Biochemist: The target is an archaeal dinitrogenase iron-molybdenum cofactor protein, or possibly one domain of it: MLFRWLTMRIAFASDMDKGLESIVSRKFGRSAYFIIVELDDNKNILKVESIKNPASMAAGGAGIKAVQELVNRSVDIAVAGAFGPNAMAALVETGIKYYTISDVSVKEALEKVLSG

The starting minibinder is: SEEELKELMDLIKDFFKDDDQKYTIIPDDDGTVTVSNGNEDVIDSLIQYLESKGYSAYPPYLKTKKGFTFYAVVNPERLQ

Folding the sequences together gives this model.
Amino acid sequence: MLFRWLTMRIAFASDMDKGLESIVSRKFGRSAYFIIVELDDNKNILKVESIKNPASMAAGGAGIKAVQELVNRSVDIAVAGAFGPNAMAALVETGIKYYTISDVSVKEALEKVLSG
Amino acid sequence: SEEELKELMDLIKDFFKDDDQKYTIIPDDDGTVTVSNGNEDVIDSLIQYLESKGYSAYPPYLKTKKGFTFYAVVNPERLQ
């Protein structure tokens, strides 16, 4: 076996920069941060990082701009409480899966995503 | 406003009225209107047309599983 999936990257929308303790935001496109969790093949956490969401203050098109950022960072799964129609269409077209979960910690939301 | 949005939507539909190519018009919760097409030249032409009518528009794009999707994100409020 020469090749395999090396990592999976899951982005959680949040208005907090507290890693796994951050609370998942209700809104995807205008959250202040994305908390990105990188996992190995066995679902072990390799890295937790926060990025500022460049779309949070966009005059328009925040959902598309946010998805563009996630594509640039090789994100496989997006998590937020709600996704606007332009964000949903963009996620589908880019192959990023998405889950609607909010108002829980990133850690709890991650457990829910991984148990499916 | 509702009137500004309707006027913009009508201009976009008029731009595409003789074109059977697939396009999507999705109003957003931030008050802008997003038009998408797989053809960059179509989006560039639409933006030029709307700017000639006094609208502000910009062209984000995404790399997708099938190539690229090009967008016009348009503010229904005209530039002064």
């Amino acid at each position: 076996m020469l090749f395999r999936w090396l990592t999976m990257r899951i982005a959680f929308a949040s208005d907090m920069d507290k890693g796994l303790e951050s609370i998942v935001s209700r809104k995807f496109g205008r959250s202040a941060y994305f908390i990105i969790v990188e996992l190995d093949d066995n679902k072990n956490i390799l890295k937790v990082e926060s990025i500022k969401n460049p779309a949070s203050m966009a005059a328009g098109g925040a959902g598309i701009k946010a998805v563009q950022e996630l594509v640039n960072r090789s994100v496989d799964i997006a998590v937020a409480g709600a996704f606007g129609p332009n964000a949903m269409a963009a996620l589908v077209e880019t192959g990023i899966k998405y889950y609607t979960i909010s108002d829980v910690s990133v850690k709890e939301a991650l457990e829910k995503v991984l148990s499916g | 406003s509702e009137e500004e949005l309707k006027e913009l939507m009508d201009l976009i539909k008029d731009f595409f009225k003789d074109d059977d190519q697939k396009y999507t018009i999705i109003p957003d919760d931030d008050g802008t209107v997003t038009v998408s097409n797989g053809n960059e030249d179509v989006i560039d032409s639409l933006i030029q047309y709307l700017e000639s009518k006094g609208y502000s528009a910009y062209p984000p794009y995404l790399k997708t599983k099938k190539g690229f999707t090009f967008y016009a994100v348009v503010n229904p409020e005209r530039l002064q």

Structural biologist: The complex structures and the effects on binding are all computed, not measured.

Biochemist: Should I prioritize L62E+K63I when choosing which binders to make?

Structural biologist: No, predicted binding falls. Binder Leu62, on the third strand, rests against target Ile64, Val67, Gln68, Ala90 and Thr94, while binder Lys63 only grazes the target. The mutant has no reliable pose, but burying glutamate in that largely nonpolar patch is a likely cost. The starting design remains our template.

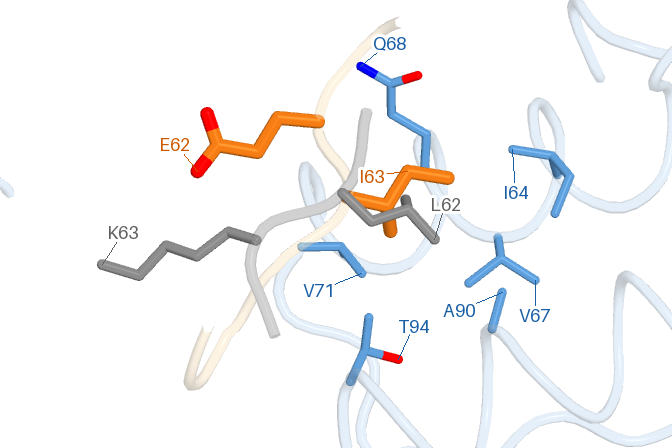
L62E+K63I, with old side chains gray and new ones orange, near target Ile64, Val67 and Thr94 in blue. Throughout, dashed lines are the polar contacts of just the one model drawn; a bond that most other predictions lack is treated as absent in the text.

Biochemist: Is D30A+Y58K+L62F+K63R worse at binding than the template, or better?

Structural biologist: It is predicted to be far worse, with no dependable pose. In the template, binder loop residue Asp30 forms a salt bridge with target Arg30, and binder Asp30 and Tyr58 hydrogen-bond to the backbone of target Gly61 and Gly60, respectively. Alanine cannot replace that carboxylate, though any of the four substitutions could contribute.

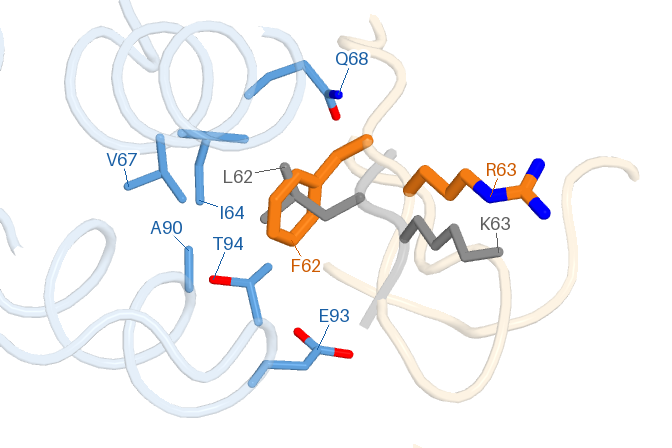
L62F+K63R near target Val67, Gln68 and Glu93.

Biochemist: If we swap in P60L, does the binder hold on any differently?

Structural biologist: Yes, it is expected to hold on better. Binder Pro60, on the third strand, contacts only target Ile64, whereas leucine also reaches target Gly61 and Lys65. The binder's own Lys65 gains contact with target Thr94. The longer nonpolar side chain probably covers this surface more fully. This mutant becomes the template.

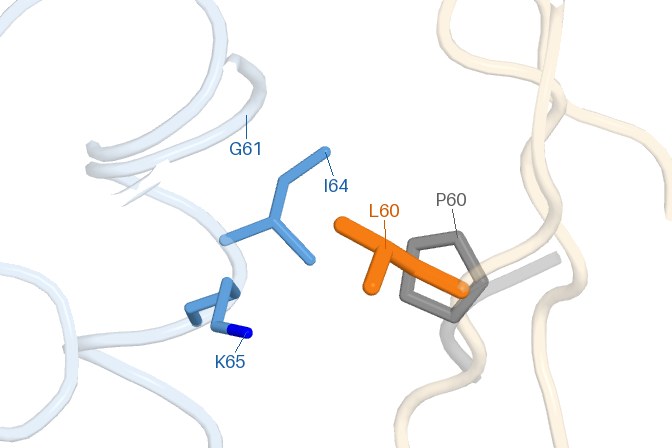
P60L beside target Gly61, Ile64 and Lys65.

Biochemist: Does D28T make the binder stick better?

Structural biologist: No, modelled binding gets worse. Binder Asp28, on the first strand, hydrogen-bonds to target Asn86. Threonine still touches that residue but loses the bond, and the backbone bond from binder Ile26 to it goes too. Aspartate seems to help hold this strand in position.

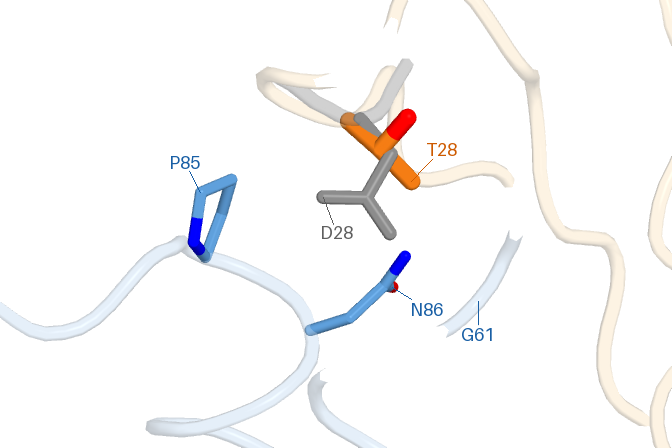
D28T beside target Gly61, Pro85 and Asn86.

Biochemist: Should T34M+L62V be a priority?

Structural biologist: No, computed binding falls. Binder Leu62 touches target Val67, Gln68, Ala90 and Thr94, but the shorter valine keeps only Gln68. On the binder's second strand, Met34 adds contact with target Gly61 but gives up threonine's hydrogen bond to target Asn86, and binder Asp28 loses its bond there too. Either substitution could be responsible.

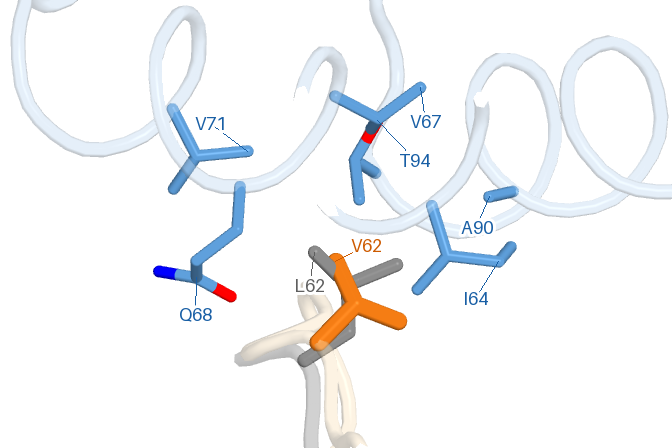
L62V near target Val67, Gln68, Ala90 and Thr94.

Biochemist: How does L60K compare with the template?

Structural biologist: Its predicted binding is far worse. Binder Leu60 lies against target Gly61, Ile64 and Lys65. Lysine keeps only the Gly61 packing and brings a positive charge near target Lys65, so lost nonpolar contact and repulsion probably act together.

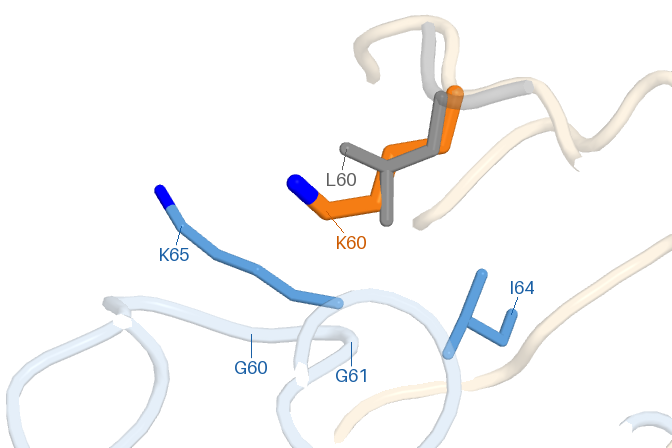
L60K near target Gly61, Ile64 and Lys65.

Biochemist: Does swapping in L62K change the binder's hold?

Structural biologist: Yes, it is expected to lose much of its hold. No trustworthy pose emerges, so I cannot describe the lysine's contacts. This single substitution does show that binder Leu62 matters, presumably because the patch around target Val67 and Ala90 accommodates a charge poorly.

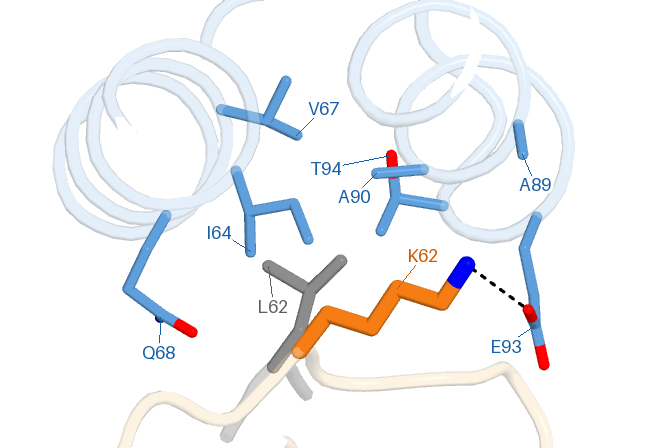
L62K near target Val67, Gln68, Ala90 and Thr94.

Biochemist: Would D28N+Y58F make it stick better?

Structural biologist: No, it weakens predicted binding. Binder Asn28 keeps a hydrogen bond to target Asn86 but loses aspartate's packing there. Binder Phe58 lies against target Ala59 and Gly60 but lacks the hydroxyl for tyrosine's bond to the Gly60 backbone. Both losses are plausible causes.

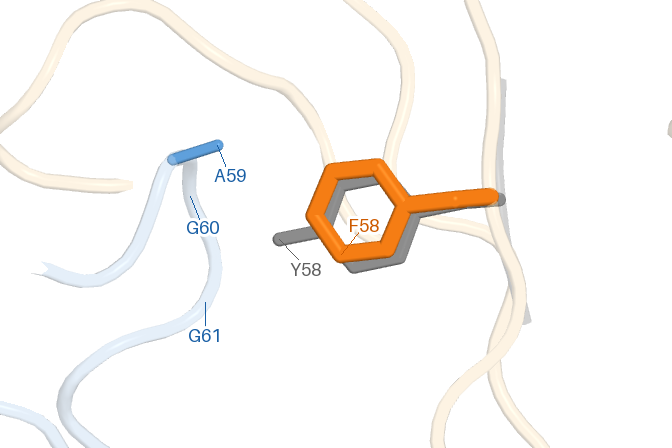
Y58F beside target Ala59, Gly60 and Gly61.

Biochemist: Should I put I26V+T34A high on my list?

Structural biologist: Yes, computed binding rises. Binder Val26 keeps isoleucine's contacts with target Pro85 and Asn86, including the backbone bond. Binder Ala34 gives up threonine's hydrogen bond and only brushes target Ile64 and Asn86. Meanwhile, binder Tyr58 gains contact with target Ala59, and binder Tyr61 with target Gln68. Smaller side chains may let the sheet settle more comfortably, though neither substitution can be credited alone. Both join P60L in the template.

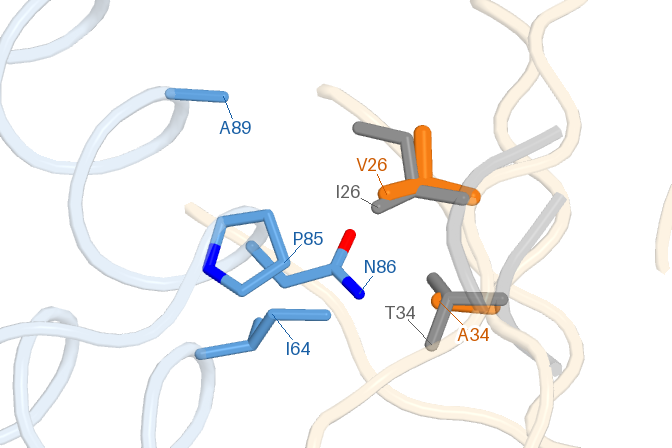
I26V+T34A near target Ile64, Pro85 and Asn86.

Biochemist: Is D30L+L60Q a weaker or stronger binder than that template?

Structural biologist: Far weaker, in the prediction. Binder Leu30 touches target Arg30 and Ala59 but cannot make aspartate's salt bridge or hydrogen bond. Polar Gln60 on the binder only skims the surface that leucine covered, and binder Asp28 leaves target Asn86 for the Gly61 backbone. Binder Asp29 takes over the salt bridge, which apparently does not compensate.

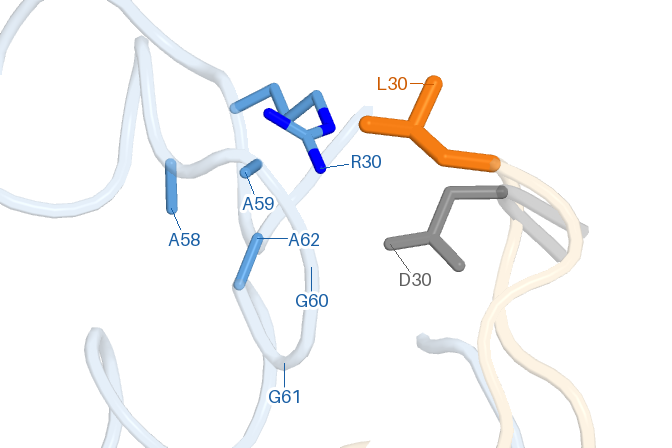
D30L near target Arg30, Ala59 and Gly61.

Biochemist: If we use A34L+L60D+Y61L+L62P, is the hold any different?

Structural biologist: Yes, the expected hold is far weaker, and the pose is uncertain. The binder loses both leucines that cover the target's helical surface, plus the tyrosine against target Gln68. Proline may also distort the third strand, but the effects cannot be separated.

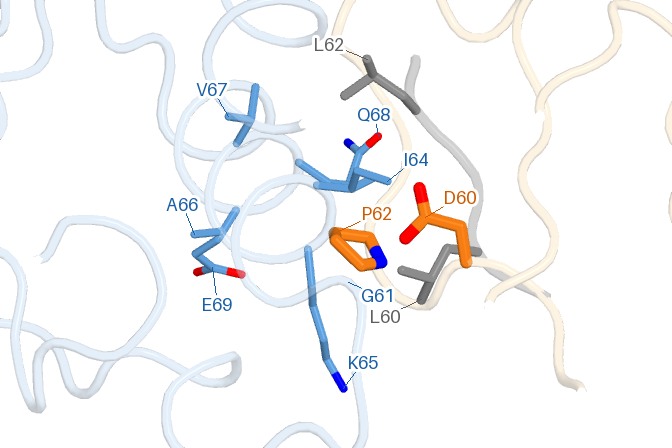
L60D+L62P, with the mutant laid onto the template's pose, near target Ile64, Lys65 and Gln68.

Biochemist: Does D29S+D30R help the binder stick?

Structural biologist: No, modelled binding is much worse. Binder Asp29 hardly touches the target, and serine makes no lasting contact. Arginine at binder position 30 replaces the salt bridge to target Arg30 with a close pair of positive charges, which is the likelier problem. Binder Asp28 again abandons target Asn86.

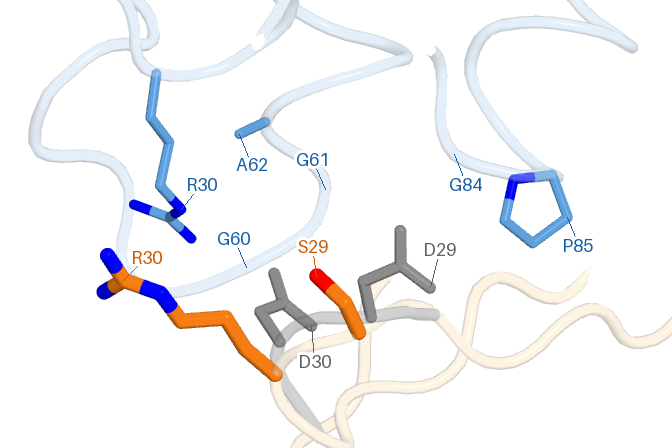
D29S+D30R near target Arg30, Gly61 and Pro85.

Biochemist: Is D28L+Y61L worth prioritizing?

Structural biologist: No, predicted binding drops sharply, leaving no convincing pose. Leucine cannot supply binder Asp28's hydrogen bond to target Asn86, and it may not match binder Tyr61's ring against target Gln68. The first explanation agrees with D28T, but both remain inferences.

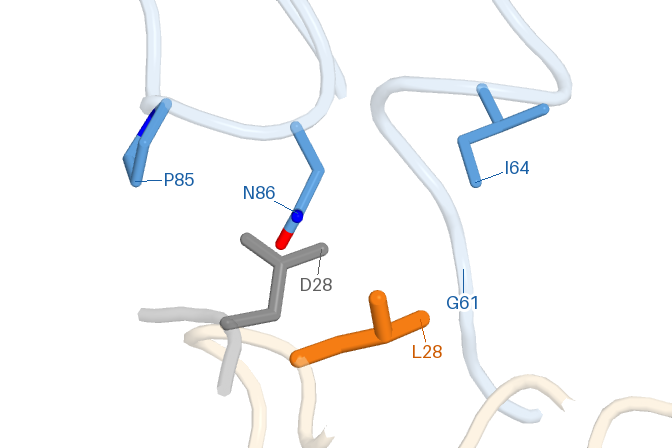
D28L near target Ile64, Pro85 and Asn86.

Biochemist: Does D30N+A34H+L62M+K65P bind worse or better than the template?

Structural biologist: Far worse, as computed, and it cannot be placed with confidence. Asparagine removes the charge facing target Arg30, histidine may crowd target Ile64 and Asn86, and methionine reshapes binder Leu62's contact surface. Binder Lys65 scarcely meets the target, but proline could alter its loop. No single cause stands out.

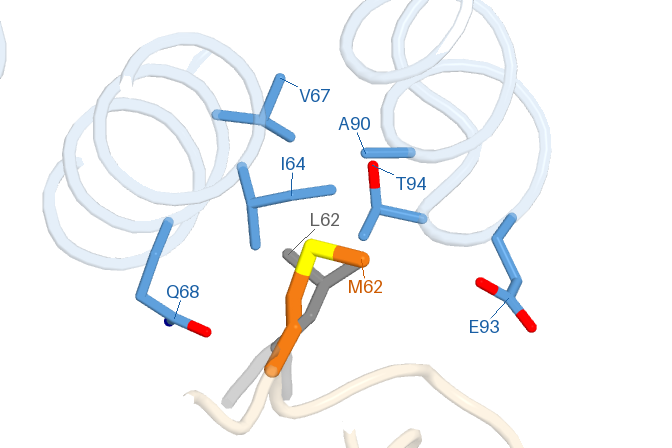
L62M near target Val67, Gln68, Ala90 and Thr94.

Biochemist: Would D28N+T32Y+Y58T+Y61I change how it holds on?

Structural biologist: Yes, its predicted grip is far weaker. Binder Tyr32 lies against target Ala59 and Gly60, which threonine only grazed. However, binder Asn28 and Thr58 make no steady contact, forfeiting the bonds to target Asn86 and Gly60, and binder Ile61 hardly reaches target Gln68. The losses appear to outweigh the gain.

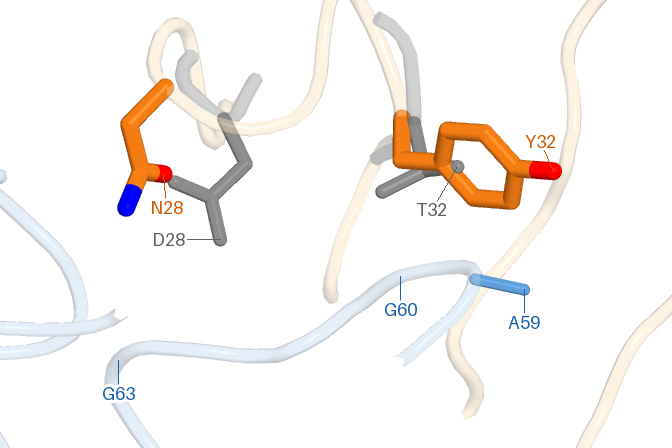
D28N+T32Y, with the template laid onto the mutant's pose, near target Ala59, Gly60 and Gly63.

Biochemist: Does E4L+V26I+E40K+K66R make the binder stick better?

Structural biologist: Yes, it improves predicted binding, and all four substitutions are kept. In a binder loop, Arg66 forms a salt bridge with target Glu93, where lysine had no stable contact. Restored binder Ile26 makes the same contacts as valine, and binder helix positions 4 and 40 have no steady target contact before or after. Binder Asp30 loses its bond to target Gly61 but keeps its salt bridge. The new charge pair is a plausible explanation, though it is not tested alone.

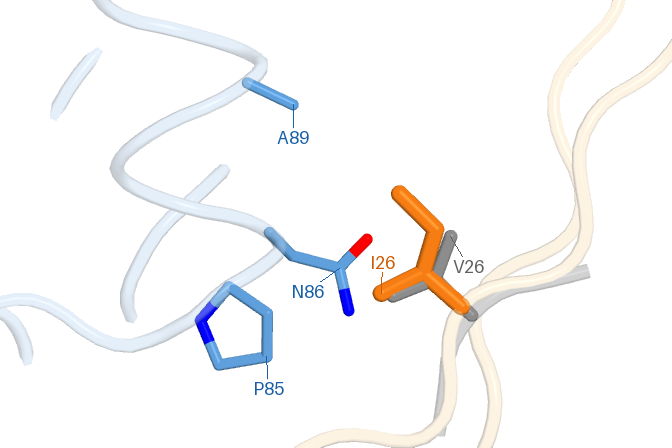
V26I beside target Pro85, Asn86 and Ala89.

Biochemist: Which design is best overall?

Structural biologist: That mutant, which is predicted to bind far better than the starting design. It carries E4L+T34A+E40K+P60L+K66R: SEELLKELMDLIKDFFKDDDQKYTIIPDDDGTVAVSNGNKDVIDSLIQYLESKGYSAYPLYLKTKRGFTFYAVVNPERLQ

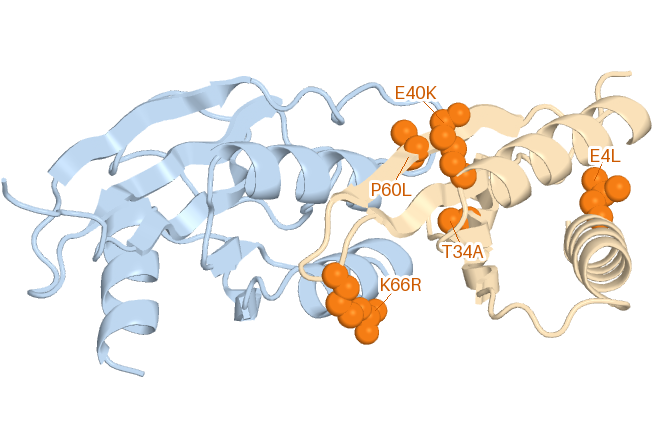
The final complex, with the target pale blue, the binder pale orange and side chains that differ from the start as orange spheres.

Biochemist: So what does this target want from a binder?

Structural biologist: The predictions favor leucines at binder positions 60 and 62, covering target Ile64, Val67 and Ala90, with binder Tyr61 against target Gln68. Around them they favor polar partners: binder Asp28 for target Asn86, binder Asp30 for target Arg30, binder Tyr58 for the target's Gly60 backbone, and possibly binder Arg66 for target Glu93. Isoleucine or valine at binder position 26 fits against target Pro85 and Asn86, and position 34 can be as small as alanine.

They argue against charge at binder positions 60 and 62, and against losing binder Asp28's hydrogen bond. Less directly, since the evidence comes from combined substitutions, they also disfavor a positive charge facing target Arg30, bulk at binder position 34 and a shorter side chain at binder position 62.